# A nanobody against a bacterial anti-sigma factor antagonist

A protein surface where a strand lies beside a helix offers a mixture of backbone groups, charges and nonpolar side chains. Its polar groups are already well served by water, so a binder must replace the interactions it displaces while also fitting the shape of the site. This was the problem that a bacterial anti-sigma factor antagonist posed for a nanobody (VHH) and its three binding loops, CDR1, CDR2 and CDR3.

Target sequence: MMFSKTVEGDAIRIEISGQLDSMTAPELRPSFEALLQENPKRIVLDLSGLRLIDSSGVGAIVSLFKQVRAAGGAFEVVGVQGQPRSIFQVLRLDRVFNIA

Starting nanobody: QVQLQESGGGLVMTGGSLRLSCAVSGRTLNLLVAAWFRQAPGKEREFVSGMPLASGKTYSADSVKDRFTISRDKTKNTVYLQMNSLKPEDTAVYYCAASKKWRVDGNYDESQFNYWGQGTQVTVSS

Predicted complex (target, then binder):
Amino acid sequence: MMFSKTVEGDAIRIEISGQLDSMTAPELRPSFEALLQENPKRIVLDLSGLRLIDSSGVGAIVSLFKQVRAAGGAFEVVGVQGQPRSIFQVLRLDRVFNIA
Amino acid sequence: QVQLQESGGGLVMTGGSLRLSCAVSGRTLNLLVAAWFRQAPGKEREFVSGMPLASGKTYSADSVKDRFTISRDKTKNTVYLQMNSLKPEDTAVYYCAASKKWRVDGNYDESQFNYWGQGTQVTVSS
Repeated sequence: MMFSKTVEGDAIRIEISGQLDSMTAPELRPSFEALLQENPKRIVLDLSGLRLIDSSGVGAIVSLFKQVRAAGGAFEVVGVQGQPRSIFQVLRLDRVFNIA
Repeated sequence: QVQLQESGGGLVMTGGSLRLSCAVSGRTLNLLVAAWFRQAPGKEREFVSGMPLASGKTYSADSVKDRFTISRDKTKNTVYLQMNSLKPEDTAVYYCAASKKWRVDGNYDESQFNYWGQGTQVTVSS
């Protein structure tokens, strides 16, 4: 699993690739906490490289989403495909994250 | 737009200690990982120690794991390498490196690092 962060215009872009599951999601917690301390106004979560996700991974993303929105920030998910897209559709998260 | 500057190298006797410093400046908000590499004369550059900046977990090469410690001072924006029980085979140019990408599995390959310092010489005499 790979993680990256870049500034793109007025947003912070977060890329996650590989597998996001019970083995990898806990390793992102410190990075998500550091990101929230920056009080971001807009987050774009790019999941185009994400091949597999489970309930632990979904929980990590939903938790980040809730905390960004609670602080007044905007949050969207882009590039999701394959198994992760199917999971998001089953859980009715496609509209929450503005997924096409 | 990120600059790394090493300092603290020099001549030291076998069994001695040195602390290397890496001052990090410029647009540092996107950095996710820092590491130290070294290159001895006639050898390829090799990984020494690395640290994801958010967690502070440390990873070190087997040859140094009980003697060298990577650390960070967030307030000074500085990364350190504390080098203890130095041996002649530790003689090398030591490089600070950083990256905007982080491989969570801890595999520290030289090619994943985008920013490099100029290096500082460490010489361990017998």

All structures here were computational predictions, and the outcomes came from evaluating their interfaces rather than from measurement. Residues are numbered sequentially along each chain, with no antibody numbering scheme. Each design added one mutation to the incumbent, the best design up to that point, and was compared with it. The starting nanobody could not be placed on the target with confidence.

## 1. L32A

Replacing Leu32 in the nanobody's CDR1 with alanine gave a poorer predicted binder. Neither version had a reliable pose, so no lost contact could be identified. Alanine removes most of leucine's nonpolar surface, which may have mattered to the loop or to the interface.

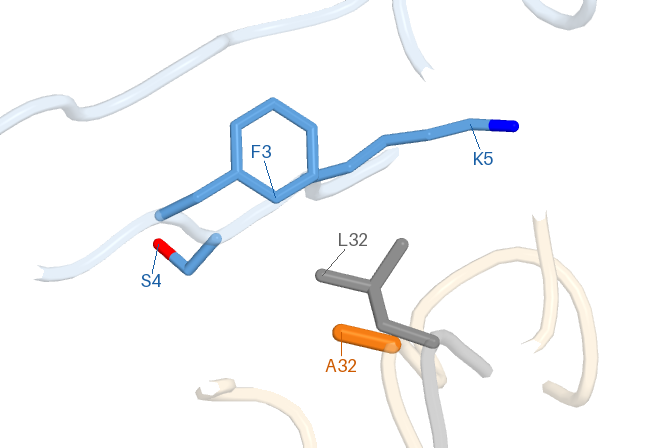
L32A is shown near target Phe3, Ser4 and Lys5, with the old side chain in gray, the new one in orange and target residues in blue. Here and below, any dashes link polar atoms that lie close in one sampled model; only those that persist from model to model count as bonds in the text.

## 2. L32I

Isoleucine at the same position was predicted to be harmless, but it brought no gain and Leu32 stayed. The pose remained uncertain. The contrast with alanine suggested that aliphatic bulk mattered more here than where the side chain branched.

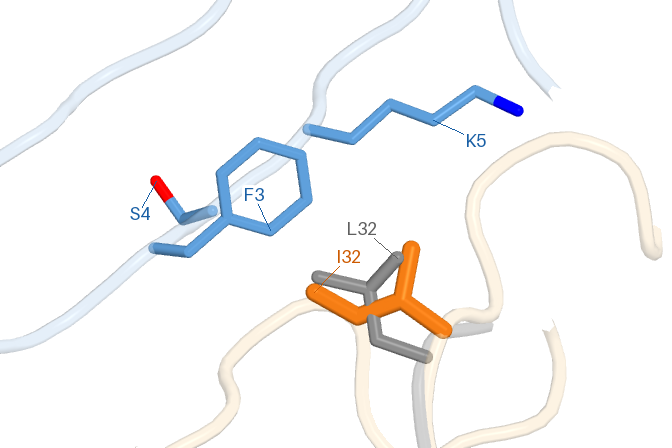
L32I is shown with target Phe3, Ser4 and Lys5.

## 3. N30R

When Asn30 in CDR1 became arginine, predicted affinity decreased. A short, neutral amide had given way to a long, positively charged side chain. Without a dependable pose, the loss could not be assigned to size, charge or a missing hydrogen bond.

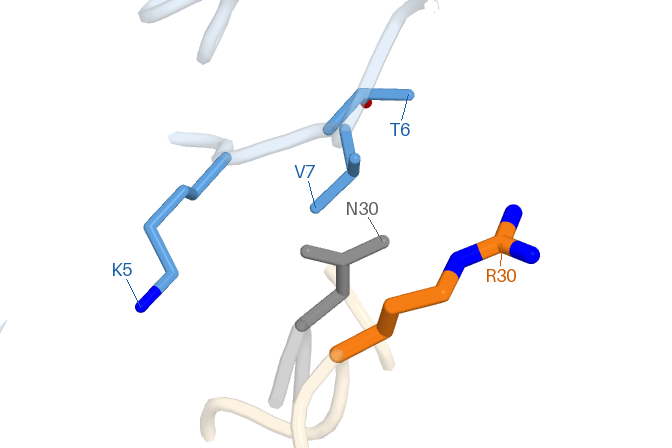
N30R is shown with target Lys5, Thr6 and Val7.

## 4. L29N

Changing Leu29 in CDR1 to asparagine left predicted affinity about the same, and the mutation was not kept. The nanobody's placement was still unresolved. Since a polar residue of similar size did equally well, leucine's hydrophobicity was probably contributing little.

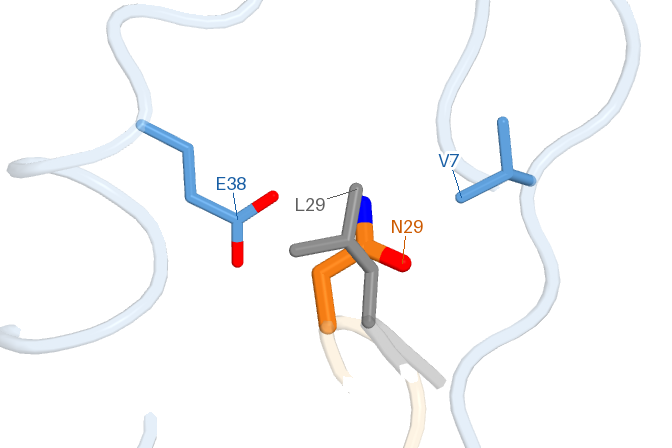
L29N is shown with target Val7 and Glu38.

## 5. S55W

Tryptophan in place of Ser55 in CDR2 was predicted to be harmful. A large indole ring may have been hard to accommodate where a small hydroxyl had been, although the modelled complex was too uncertain to establish a clash.

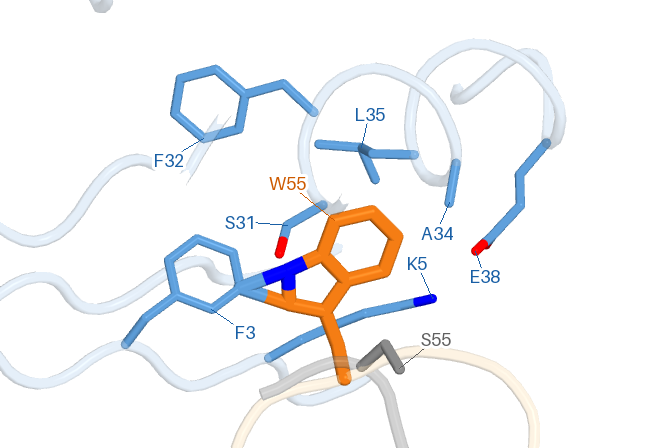
S55W is shown with the old binder laid onto the new pose, near target residues including Phe3, Lys5, Ser31, Ala34 and Glu38.

## 6. A54E

Mutating the neighbouring CDR2 residue, Ala54, to glutamate produced a poorer predicted binder. Glutamate added both length and a negative charge that is costly to remove from water. No trustworthy contacts were available to distinguish those possibilities.

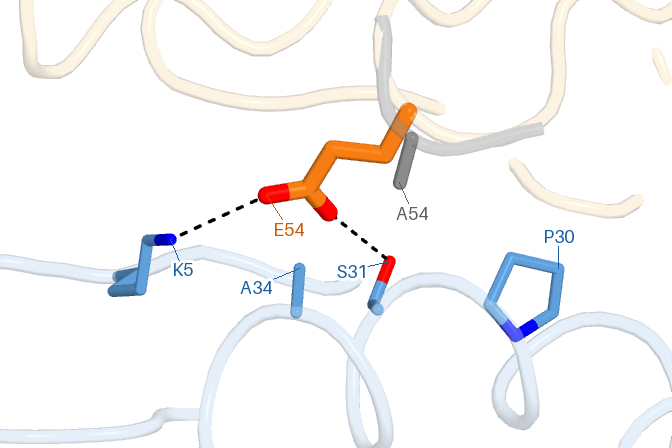
A54E is shown with target Lys5, Pro30, Ser31 and Ala34.

## 7. A54V

With valine replacing the nanobody's Ala54, predicted affinity decreased. The pose was again unreliable. However, both a charged and a nonpolar replacement had now fared worse, which suggested that the position favored a small residue.

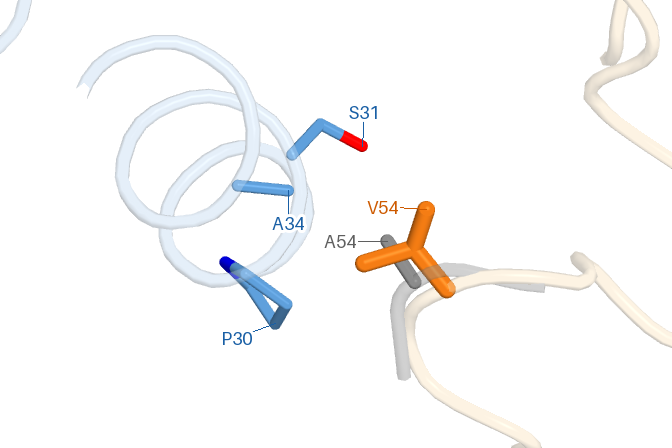
A54V is shown with target Pro30, Ser31 and Ala34.

## 8. L32Y

Substituting tyrosine for Leu32 in CDR1 was predicted to be harmful. There was no settled pose to explain the loss. Taken with alanine and isoleucine, the result pointed to a preference for a medium-sized aliphatic side chain over a methyl group or a larger, more polar ring.

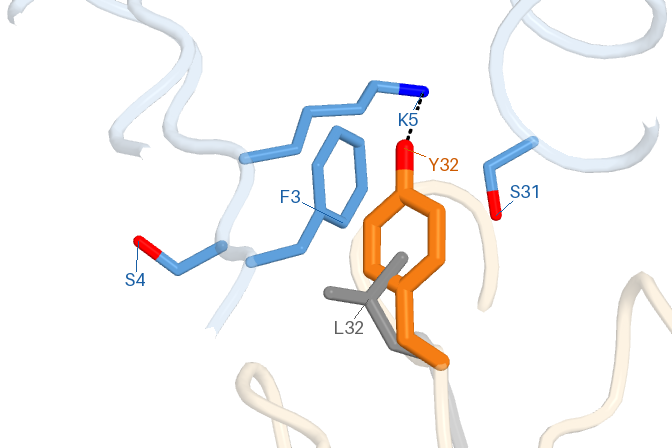
L32Y is shown with target Phe3, Ser4, Lys5 and Ser31.

## 9. L29R

Replacing Leu29 in CDR1 with arginine gave a better predicted binder, which became the incumbent. Where the leucine version had no dependable placement, this one had an interpretable interface. Arg29 made a backbone hydrogen bond to target Lys5, lay against target Val7 and formed a salt bridge with target Glu38.

Arginine suits such a spot because its methylene groups can cover a nonpolar neighbour while its charged tip reaches a carboxylate. Leucine and asparagine lack both that reach and the charge, which plausibly explained why neither offered the same benefit.

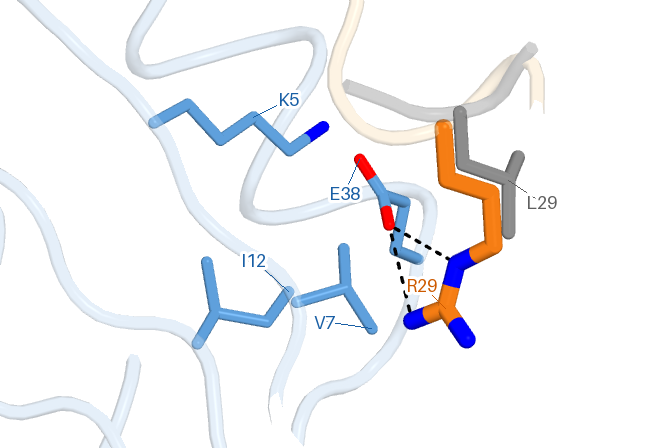
L29R is shown with target Lys5, Val7, Ile12 and Glu38.

## 10. S55L

On the incumbent carrying L29R, changing Ser55 in CDR2 to leucine decreased predicted affinity. Serine had rested against Pro30 in the target's helix, whereas the leucine design could no longer be positioned reliably. As tryptophan had also done poorly, a likely reading was that this close approach left little room for bulk.

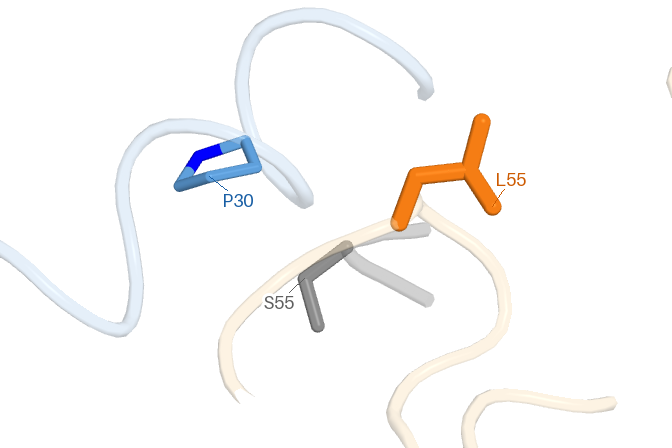
S55L is shown with target Pro30.

## 11. W102Y

Exchanging Trp102 in CDR3 for tyrosine yielded a poorer predicted binder. Trp102 had formed a main-chain hydrogen bond with the backbone of target Phe3 and made contact with target Glu27, thereby touching both strand and helix. With tyrosine, confidence in the pose was lost. Tyrosine has the same backbone groups, so the larger indole may have been needed to hold them in position.

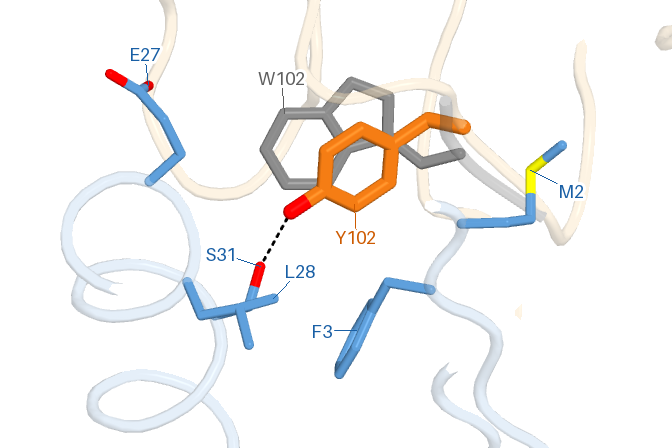
W102Y is shown with target Met2, Phe3, Glu27, Leu28 and Ser31.

## 12. K100N

Asparagine in place of Lys100 in CDR3 was predicted to be helpful, and it was carried forward alongside L29R. Lys100 had been hydrogen-bonded to target Lys5, backbone to backbone. Asn100 preserved that bond and also used its side chain to bond to the Lys5 backbone.

A short amide is well suited to engaging nearby peptide groups, and this reinforcement probably contributed to the gain. Removing a positive charge near a target lysine may also have helped.

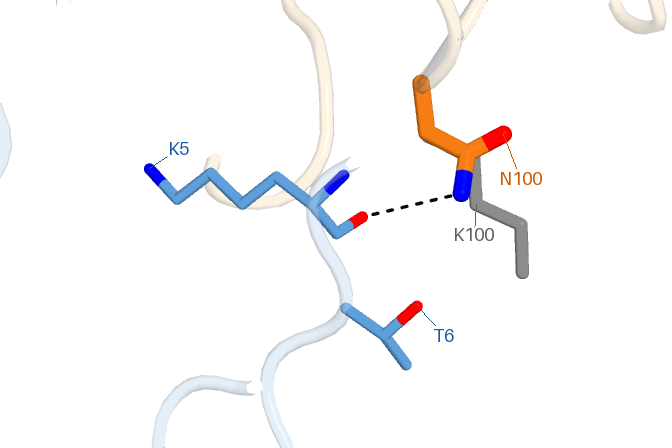
K100N is shown with target Lys5 and Thr6.

## 13. A54T

Mutating Ala54 in CDR2 to threonine gave a far poorer predicted binder. Alanine had nestled against target Pro30 and Ser31. Threonine kept those contacts and added a hydrogen bond to Ser31, but elsewhere the salt bridge between nanobody Lys57 and target Glu27 disappeared.

The branched side chain may have shifted CDR2, at a cost that the new hydrogen bond could not repay. That interpretation agreed with the glutamate and valine results, since every enlargement tried here had been unfavorable.

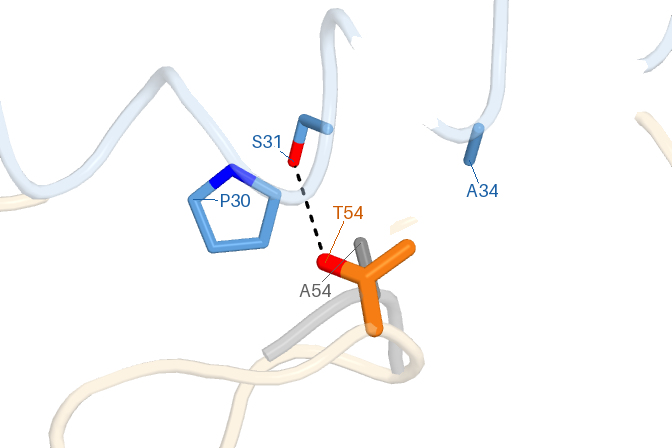
A54T is shown with target Pro30, Ser31 and Ala34.

## 14. K101T

Threonine in place of Lys101 in CDR3 was predicted to be harmless, and the incumbent stood. Lysine had leaned against target Ser4, while threonine hydrogen-bonded to Ser4 and touched target Met2. The two arrangements appeared to be of similar value, so an added hydrogen bond again did not guarantee a gain.

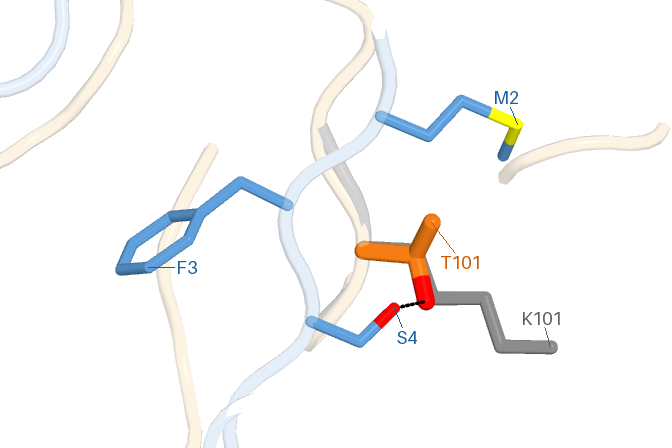
K101T is shown with target Met2, Phe3 and Ser4.

## 15. R103S

Predicted affinity was essentially unchanged when Arg103 in CDR3 became serine, so arginine was retained. It had packed against target Met2, whereas serine only grazed Met1 and Met2. Packing between nanobody Asn30 and target Val7 was also lost. These contacts seemed either to contribute little or to be offset by something the contacts did not reveal.

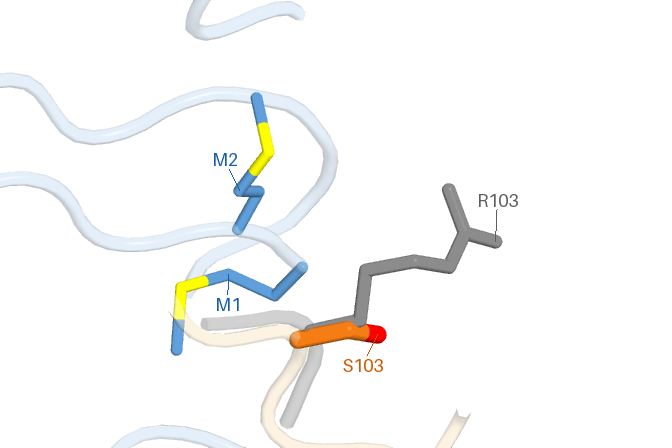
R103S is shown with target Met1 and Met2.

## 16. R29V

Changing Arg29 in CDR1 to valine was predicted to be harmful. The backbone hydrogen bond to target Lys5 survived, but the contact with target Val7 and the salt bridge to target Glu38 did not. Short, uncharged valine apparently could not do either job, which supported the idea that arginine's advantage lay in its side chain.

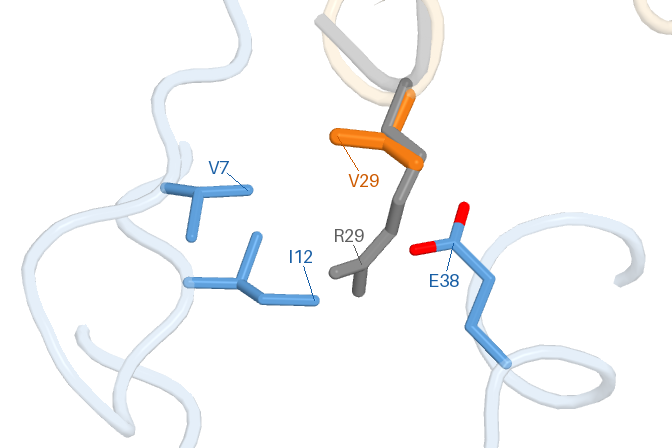
R29V is shown with target Val7, Ile12 and Glu38.

## 17. R29P

Proline in place of the nanobody's Arg29 made a poorer predicted binder. Like valine, it retained the backbone hydrogen bond to target Lys5 and gave up the interactions with Val7 and Glu38. Proline also restricts a loop's backbone, but the shared losses offered the simpler explanation. Neither design separated the value of the packing from that of the salt bridge.

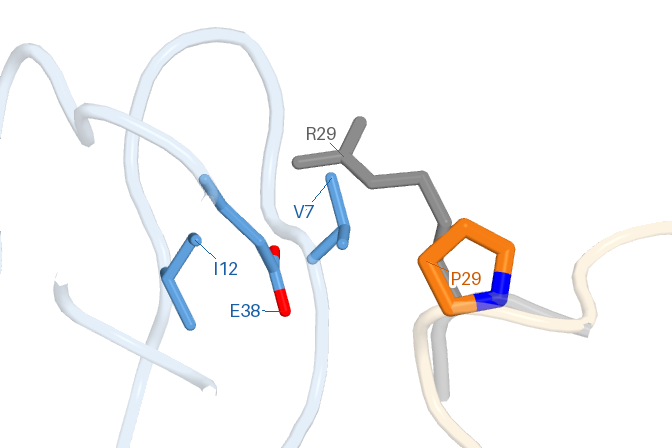
R29P is shown with target Val7, Ile12 and Glu38.

## 18. D105G

When Asp105 in CDR3 became glycine, predicted affinity increased and the design replaced the incumbent. Aspartate had only brushed target Met1, and glycine made no persistent contact with the target, so direct contacts did not explain the gain. Glycine may have let the loop turn more easily, or removing the negative charge may have been favorable.

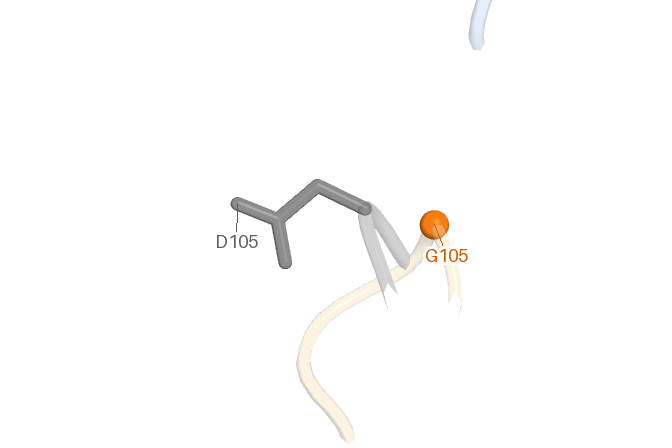
D105G is shown with no target residue close enough to be drawn.

## The resulting complex

The best design combined L29R, K100N and D105G. It was a far better predicted binder than the starting nanobody, although its interface was modelled with only moderate confidence.

Final nanobody: QVQLQESGGGLVMTGGSLRLSCAVSGRTRNLLVAAWFRQAPGKEREFVSGMPLASGKTYSADSVKDRFTISRDKTKNTVYLQMNSLKPEDTAVYYCAASNKWRVGGNYDESQFNYWGQGTQVTVSS

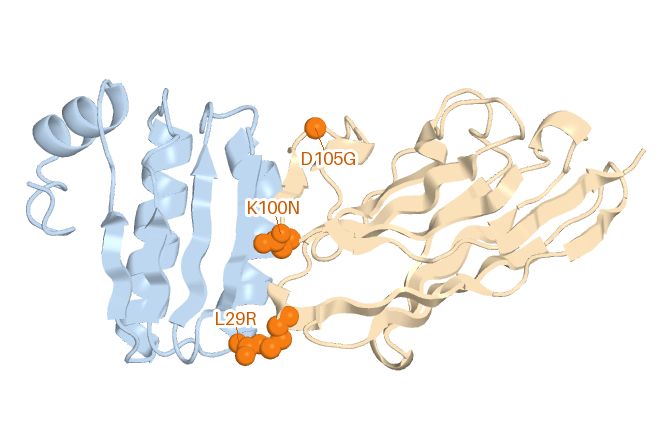
The whole final complex is shown with the target in pale blue, the nanobody in pale orange and the side chains that differ from the start as orange spheres.

## What the target wanted from a binder

The predictions favored a binder that paired CDR3 with the target's N-terminal strand. The backbones of nanobody Asn100, Trp102 and Val104 were hydrogen-bonded to those of target Lys5, Phe3 and Met1, respectively. Position 100 did better with a short amide that could also reach the target's backbone, and position 102 preferred tryptophan to tyrosine. The intervening positions, 101 and 103, tolerated smaller polar residues, while glycine was favored over aspartate at 105, on the fringe of the interface.

In CDR1, the models favored a long, positive side chain at position 29, able to lie along target Val7 and reach target Glu38. Nanobody Asn30, which hydrogen-bonded to the backbone of target Val7, was preferred to arginine. Position 32, lying over target Phe3, Ser4 and Lys5, was best served by leucine or isoleucine, although the comparisons at 30 and 32 were made before a reliable pose emerged.

Against the target's helix, the predictions favored small CDR2 residues: Ala54 beside target Pro30 and Ser31, and Ser55 beside Pro30. Nearby, nanobody Lys57 paired with target Glu27, though neither Lys57 nor Val104 was tested by mutation. The changes to avoid were added bulk at 54 or 55, a short uncharged residue at 29, a much smaller or an aromatic residue at 32, and a new hydrogen bond gained at the expense of an existing salt bridge.